Target, an MxaD family protein from a Cellvibrionales bacterium (possibly one domain of it): MHEIIAQKNIKAPLAMIWALVEDFSNLDWYSPATKVEKIASNNPDRKGEIRRIHMANMPEPVDEVLDRIDSDNHSIYYHIPGTPMANYQVCVSLTDDPDGGVNAKWHASFTEITVEGLTPEMMISIMEDTYSNMLEEISQAVQAG
Starting binder, a minibinder of 77 residues: MITKKELLEILREIFKDTYPDFYKKIEKKAKKIETDDEEEVAKFLREIFRDNAIGGLQFSKSFWKKFEKAYKKIKKK

Computed backbone of the complex, before any changes:
């Protein structure tokens, strides 16, 4: 089991941050995304909703599949099929910081690398930076309004 | 473990003809890496994926297929 963790203390109301995070198929705050398609789920809890993310200079979009929204604990769970990381699972969670602000956490896990030449350390390094940048963009979005 | 030289050959095969200006940036960044230590190579790779001009590449199946093909070619030499 390999883990990726990125965290940021965001000086904004938890409800404002959660509004961005829980709107799974809306990535207006994420600058690399050029188009995001929502493939709605038939489930009333939205399990199975897909966000199909198009990015500049990529030949194919990325599909991310919603697994669970836990509004009581401000946590959203999803997975990403078709990555070089087997069983790639993600949780984004928000908690109030006792010293002020909101701790936003991106926590991912995977079991193994499925591409020869690529190591877990290489992939963890890439994804820590990716999720840290996503947290920075969320922070900027909630501060801009 | 992949070395800096091997990684540069892979990235050259993938990017030099398709994204030549980006490849020139890759070469400049590679000069900052002094060892083939896995942590330094991973940091280098992270910086390559940070560029928003090709953002999201870490999720691309087609990119990682090209990466693997190039890697196998290099290891057969």
């Amino acid at each position: 089991m390999h883990e990726i963790i990125a965290q940021k203390n965001i000086k904004a109301p938890l409800a404002m941050i959660w509004a961005l995070v829980e709107d799974f198929s809306n990535l207006d705050w994420y600058s690399p995304a050029t188009k995001v398609e929502k493939i709605a789920s038939n489930n009333p809890d939205r399990k199975g909703e897909i966000r199909r993310i198009h990015m500049a200079n990529m030949p194919e979009p990325v599909d991310e599949v919603l697994d669970r929204i836990d509004s009581d604990n401000h946590s959203i769970y999803y997975h990403i099929p078709g990555t070089p990381m087997a069983n790639y699972q993600v949780c984004v969670s928000l908690t109030d910081d006792p010293d002020g602000g909101v701790n936003a956490k991106w926590h991912a896990s995977f079991t193994e690398i499925t591409v020869e030449g690529l190591t877990p350390e290489m992939m963890i390094s890439i994804m820590e930076d990716t999720y840290s940048n996503m947290l920075e963009e969320i922070s900027q979005a909630v501060q801009a309004g | 473990m992949i070395t800096k030289k091997e990684l540069l050959e892979i990235l050259r095969e993938i990017f030099k003809d398709t994204y030549p200006d980006f490849y020139k940036k890759i070469e400049k960044k590679a000069k900052k890496i002094e060892t083939d230590d896995e942590e330094e190579v991973a940091k280098f790779l992270r910086e390559i994926f940070r560029d928003n001009a090709i953002g999201g590449l870490q999720f691309s199946k087609s990119f990682w297929k090209k990466f693997e093909k190039a890697y196998k070619k290099i290891k057969k030499k």

The binding site on the target combines one helix, running from Glu121 to Asn133, with several surrounding loops: Tyr30 to Pro32, Met55 to Glu60, Ile80 to Tyr88, and Thr114 to Thr119. The helix offers greasy side chains (Met122, Ile126, Met127) beside acidic ones (Glu121, Asp129). The binder approaches mainly with its third and fourth helices and the loop between them. Structures and binding outcomes alike are a prediction model's presumably reasonable guesses; nothing here was measured.

Each variant below was built on the best design so far, called the reference.

**Variant 1: I2F + E38R**

Per the prediction, I2F + E38R appeared to be neutral for binding, and the starting design remained the reference. Residue 2 lies in the binder's N-terminal loop, where Phe2 packed against the target's Met122 just as Ile2 had. On the third helix, Glu38 had hydrogen-bonded to the target's Thr119 while sitting near Glu121, a like charge. Arg38 formed a salt bridge with Glu121 instead, but the binder's Ala42 lost its contacts with Glu121, Met122 and Ser125. The gain in charge pairing may have been offset by those losses.

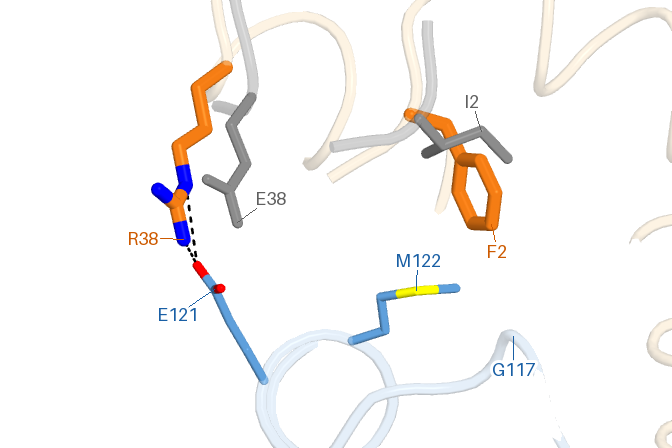
Close-up of I2F + E38R, with the old side chains in gray, the new ones in orange and the target's Gly117, Glu121 and Met122 in blue. These views use one predicted model apiece and draw its polar contacts as dashes; the discussion ignores those that don't recur across predictions.

**Variant 2: V41I**

The predicted affinity of the binder for the target increased greatly following V41I, which became the new reference. Val41, on the third helix, had made no steady contact with the target; Ile41 packed against Met122. The binder's N-terminus also settled closer, with Met1 touching Thr119 and Met122, while Phe67 and Glu68 each lost a contact. The likely reason is size: the larger hydrophobic side chain could reach a hydrophobic neighbor.

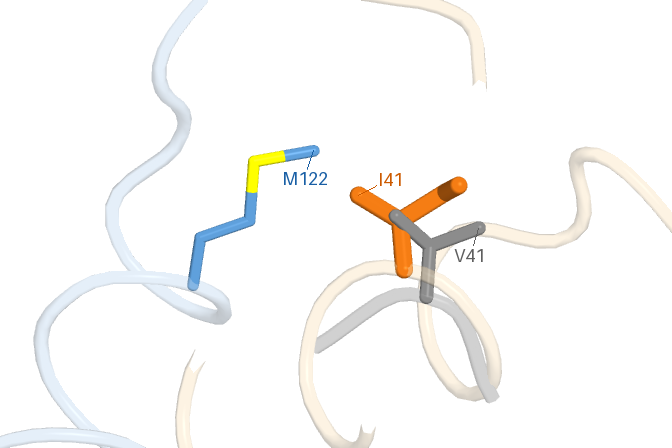
Close-up of V41I beside the target's Met122.

**Variant 3: Q58R + Y71F**

The Q58R + Y71F variant was predicted to bind about as strongly as the reference, which stayed in place. Gln58, in the loop before the fourth helix, had packed on the target's Ile126 and Met127 and hydrogen-bonded to Thr130. Arg58 kept the Thr130 bond, added one to Tyr30, and gave up Met127. On the fourth helix, Phe71 packed on Glu116 and Gly117 as Tyr71 had. Since Phe lacks only the hydroxyl, the ring probably supplied most of that contact.

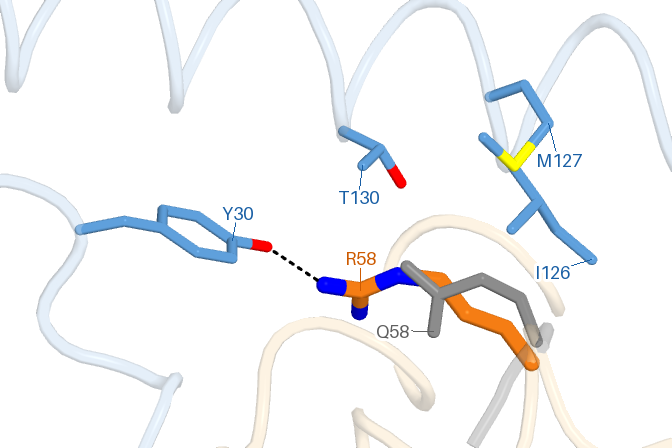
Close-up of Q58R with the target's Tyr30, Ile126, Met127 and Thr130.

**Variant 4: A42W + I54L**

Per the prediction, A42W + I54L appeared to compromise binding severely, so the reference was kept. Ala42, on the third helix, had packed on the target's Glu121 and Met122, with its backbone hydrogen-bonded to Ser125. Trp42 touched all three residues but lost the backbone bond. In the loop after that helix, Ile54 had only grazed the target, and Leu54 made no steady contact. The bulk of Trp may have disturbed a close fit, though the two substitutions were not separated.

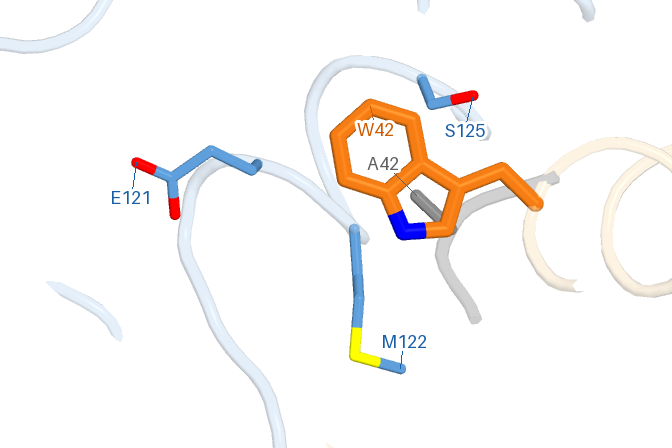
Close-up of A42W with the target's Glu121, Met122 and Ser125.

**Variant 5: R46E + L57K**

The predicted affinity of the binder for the target decreased greatly following R46E + L57K, and the reference was unchanged. Arg46, on the third helix, had hydrogen-bonded to the target's Ser125 and packed on Ser125 and Asp129; Glu46 made no steady contact. Leu57, in the following loop, had barely reached Met58, whereas Lys57 packed on Gly82 and paired with it backbone to backbone. The whole binder was also modelled in a different pose. Placing a negative charge where Asp129 had been a neighbor is a plausible cause, but the shared change leaves L57K under suspicion too.

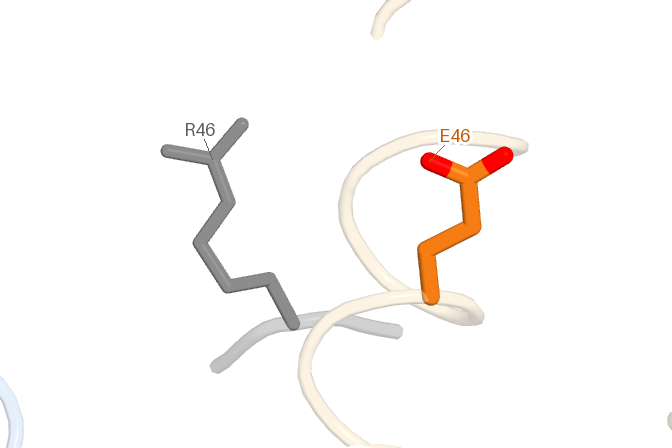
Close-up of R46E, where no target residue lies close enough to be drawn.

**Variant 6: Y19M + A53R**

The Y19M + A53R variant was predicted to bind more strongly, and it became the new reference. Tyr19, in a binder loop, had packed on the target's Asn57 and hydrogen-bonded to its backbone; Met19 made no steady contact. Residue 53, in the loop after the third helix, gained a hydrogen bond from its own backbone to Asn57. Elsewhere, the binder's Leu57, Trp64 and Phe67 picked up packing on Met58, Ile126 and Gly117, while the N-terminal contacts disappeared. The added packing may have outweighed the losses, but the contacts do not say which substitution mattered.

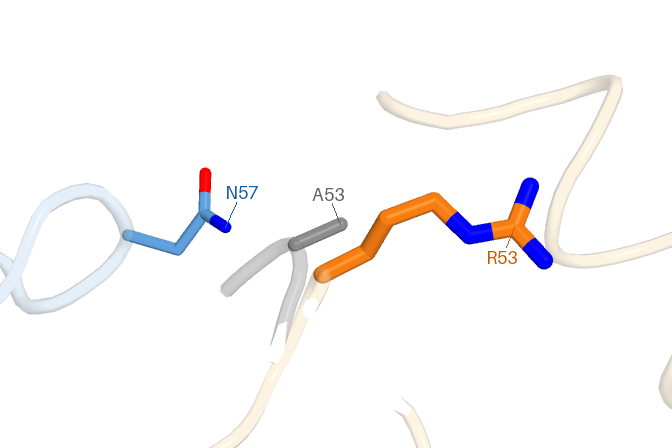
Close-up of A53R with the target's Asn57.

**Variant 7: A42Y + F49W**

Per the prediction, A42Y + F49W appeared to compromise binding, and the reference was retained. Tyr42 packed on the target's Glu121, Met122 and Ser125, but the backbone hydrogen bond that Ala42 had made to Ser125 was gone. Trp49, one turn or two further along the same helix, packed on Ile126 as Phe49 had. Glu38 lost its contacts with Thr119 and Glu121. Here again a large side chain at position 42 may have crowded the helix, although F49W cannot be excluded.

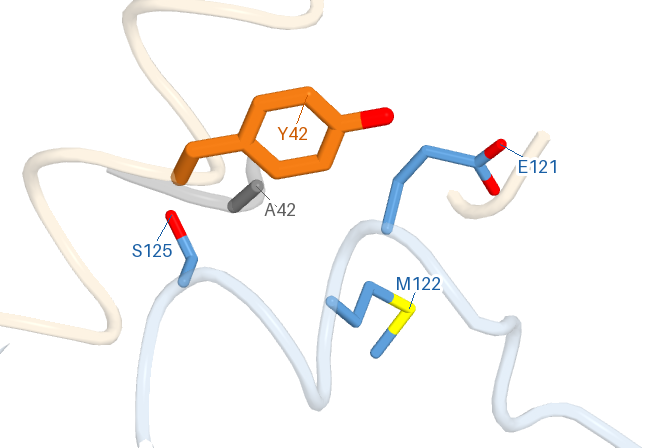
Close-up of A42Y with the target's Glu121, Met122 and Ser125.

**Variant 8: F59L**

The predicted affinity of the binder for the target was maintained following F59L, and the reference did not change. Phe59, in the loop before the fourth helix, had packed on the target's Val62, Ile80, Met127 and Thr130. Leu59 kept Val62 and Met127 and touched Thr83 in place of the other two. Both side chains are hydrophobic, which probably explains why the exchange cost little.

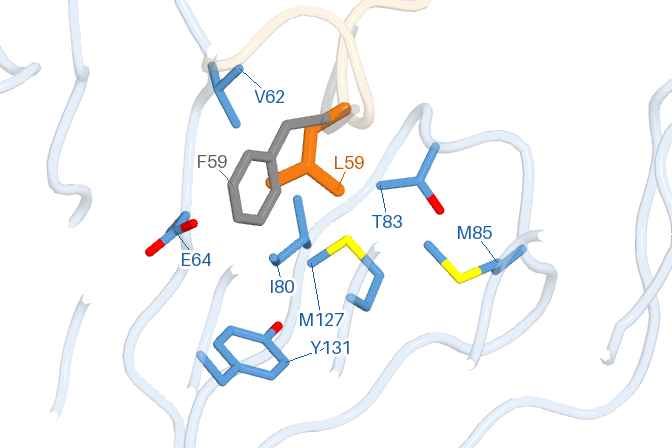
Close-up of F59L with the target's Val62, Glu64, Ile80, Thr83, Met85, Met127 and Tyr131.

**Variant 9: A42Q + R46K**

The A42Q + R46K variant was predicted to bind less strongly, so the reference stood. Gln42 packed only on the target's Ser125, losing Glu121, Met122 and the backbone hydrogen bond of Ala42. Lys46 held the same neighbors as Arg46, Ser125 and Asp129. Glu38 again lost its contacts with Thr119 and Glu121. The longer, polar Gln is the likelier cause, since position 46 kept both its charge and its contacts, but the pair was not tested apart.

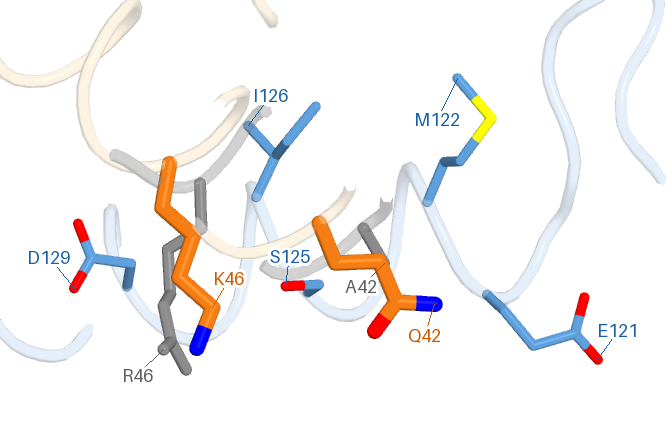
Close-up of A42Q + R46K with the target's Glu121, Met122, Ser125, Ile126 and Asp129.

**Variant 10: K72R**

Per the prediction, K72R appeared to be neutral, leaving the reference as it was. Lys72, on the fourth helix, had packed on the target's Glu116 and formed a salt bridge with it. Arg72 did both as well. One positive side chain presumably replaced another without altering the charge pairing.

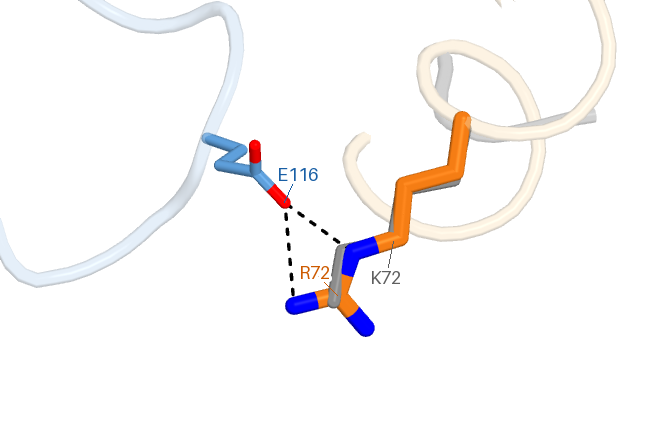
Close-up of K72R with the target's Glu116.

**Variant 11: E39F + S60N**

The predicted affinity of the binder for the target decreased following E39F + S60N, and the reference was kept. Residue 39, on the third helix, only grazed the target's Glu121 before and after. Ser60, at the end of the loop before the fourth helix, had brushed Met58 and Pro59; Asn60 packed on Met58 and hydrogen-bonded to the backbone of Glu60. The N-terminal contacts returned, but Leu57, Trp64 and Phe67 lost packing on Met58, Ile126 and Gly117. That lost packing may explain the decline, with neither substitution clearly to blame.

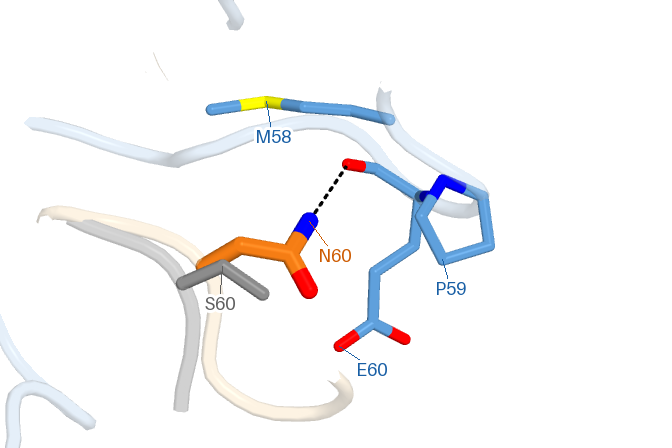
Close-up of S60N with the target's Met58, Pro59 and Glu60.

**Variant 12: Q58A + F59L**

The Q58A + F59L variant was predicted to bind more strongly, and it became the new reference. Ala58 only grazed the target's Pro84, Met123, Ile126 and Met127, giving up the hydrogen bond of Gln58 to Thr130. Leu59 packed on Thr83 and Met127. Because F59L alone had been neutral in the same reference, the gain seems to depend on Q58A, by itself or together with Leu59. A small nonpolar residue may suit these mostly hydrophobic neighbors better than Gln.

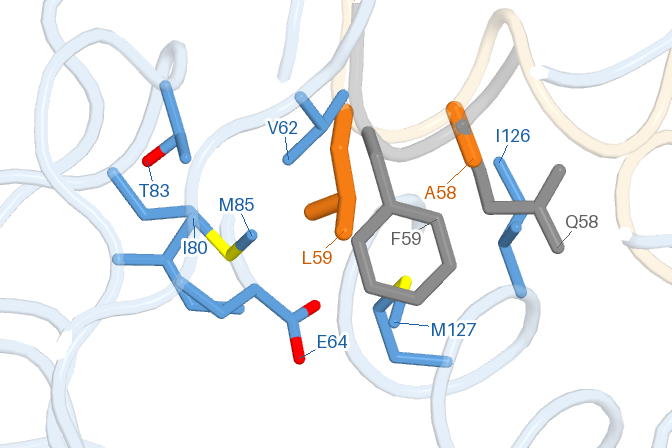
Close-up of Q58A + F59L with the target's Val62, Glu64, Ile80, Thr83, Met85, Ile126 and Met127.

**Variant 13: E68K + Y71H**

Per the prediction, E68K + Y71H appeared to compromise binding, and the reference remained. Both positions lie on the fourth helix. Glu68 had packed on the target's Val115 and Glu116 and hydrogen-bonded to the backbone of Glu116, despite the like charge there; Lys68 kept only Val115. His71 hydrogen-bonded to the backbone of Glu116 but lost the packing of Tyr71 on Glu116 and Gly117. Lost contact around Glu116 is a reasonable explanation, shared between the two substitutions.

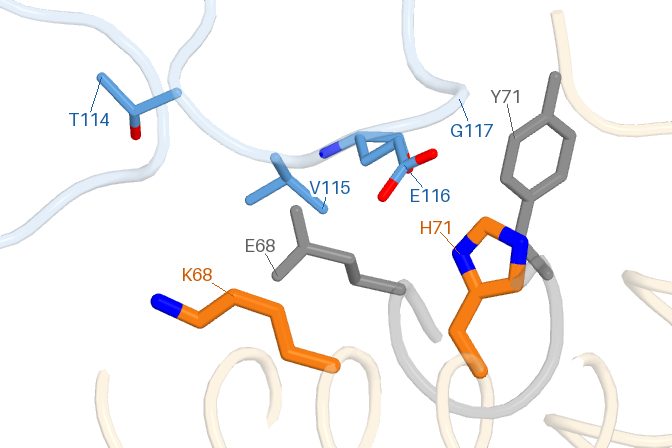
Close-up of E68K + Y71H with the target's Thr114, Val115, Glu116 and Gly117.

**Variant 14: G55V + K61L**

The predicted affinity of the binder for the target increased following G55V + K61L, which became the new reference. Gly55, in the loop after the third helix, had made no steady contact; Val55 packed on the target's Pro32. Lys61, at the start of the fourth helix, had packed on Gly82. Leu61 packed on Thr83 and Pro84 and paired with Gly82 backbone to backbone. Added hydrophobic contact probably helped, though the share of each substitution is unknown.

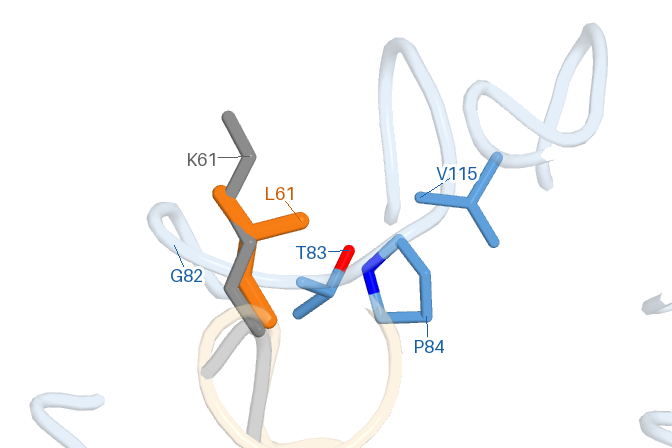
Close-up of K61L with the target's Gly82, Thr83, Pro84 and Val115.

**Variant 15: E38A + L59R**

The E38A + L59R variant was predicted to bind about as strongly as the reference, which was not replaced. Ala38 merely grazed the target's Glu121, losing the hydrogen bond of Glu38 to Thr119 but also its like charge. Arg59 gave up Thr83 and Tyr88, kept Met127, and gained Val62 and a salt bridge with Glu64. The new charge pair may have compensated for the lost contacts.

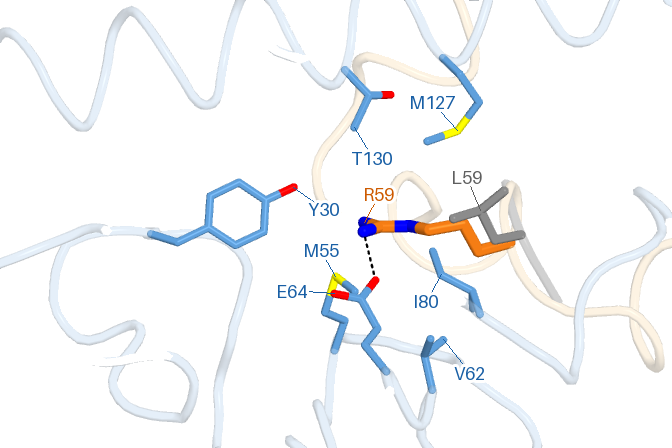
Close-up of L59R with the target's Tyr30, Met55, Val62, Glu64, Ile80, Met127 and Thr130.

**Variant 16: F49R**

Per the prediction, F49R appeared to compromise binding severely, and the reference was kept. Phe49, on the third helix, had packed on the target's Ile126. Arg49 still did, and added a hydrogen bond to Thr130. However, Glu38, Ala42 and Leu45 lost contacts with Thr119, Ser125 and Ile126. A charged side chain was probably a poor substitute for an aromatic one beside Ile126.

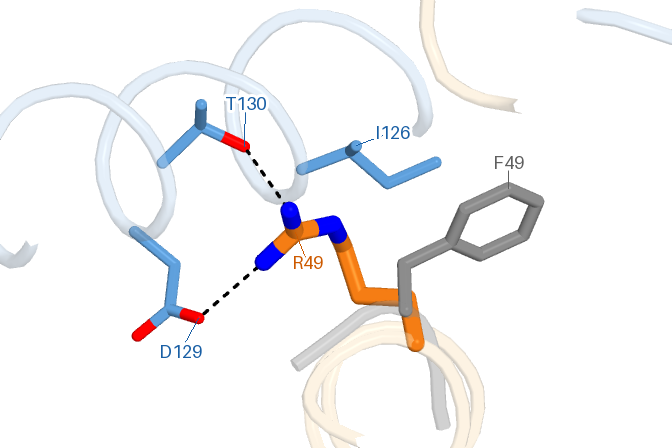
Close-up of F49R with the target's Ile126, Asp129 and Thr130.

**The final design**

The best design overall was the G55V + K61L variant, which also carried V41I, Y19M, A53R, Q58A and F59L. It was predicted to bind far more strongly than the starting binder, through a confidently modelled interface.

Final binder: MITKKELLEILREIFKDTMPDFYKKIEKKAKKIETDDEEEIAKFLREIFRDNRIVGLALSLSFWKKFEKAYKKIKKK

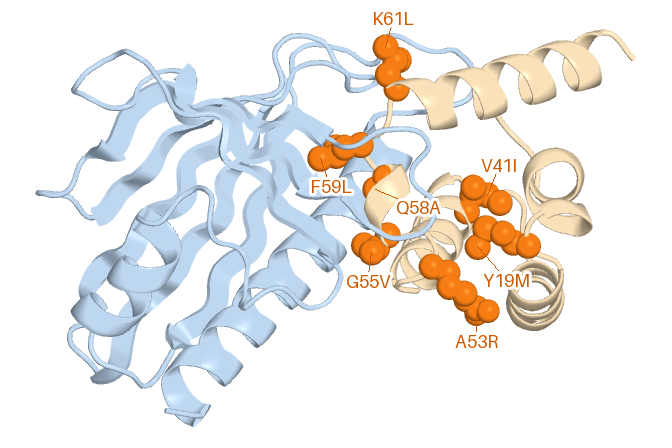
The whole final complex, with the target in pale blue, the binder in pale orange and the side chains that differ from the start as orange spheres.

**What this target wants from a binder**

The predictions favor a third helix that lies close along the target's helix. Position 41 favors Ile over Val, the clearest single gain, although its contact with Met122 is not among those of the final model. Position 42 favors small Ala: Trp, Tyr and Gln all accompanied losses, each alongside another substitution. Position 49 favors an aromatic residue over Arg beside Ile126, with Trp unresolved. Position 46 favors a positive charge near Asp129; Glu fared badly there, though in a pair. Position 38 appears tolerant.

In the connecting loop and the start of the fourth helix, the predictions favor modest hydrophobic residues: Ala58, and Val55 with Leu61 near Pro32 and Pro84. Position 59 tolerated Phe, Leu and, in a pair, Arg. Further along, position 72 wants a positive charge for Glu116, while Glu68 and an aromatic residue at 71 are best kept, since replacing both together was unfavorable. The main things to avoid are bulk at 42, a charge in place of Phe49, and trading established packing for an isolated new hydrogen bond.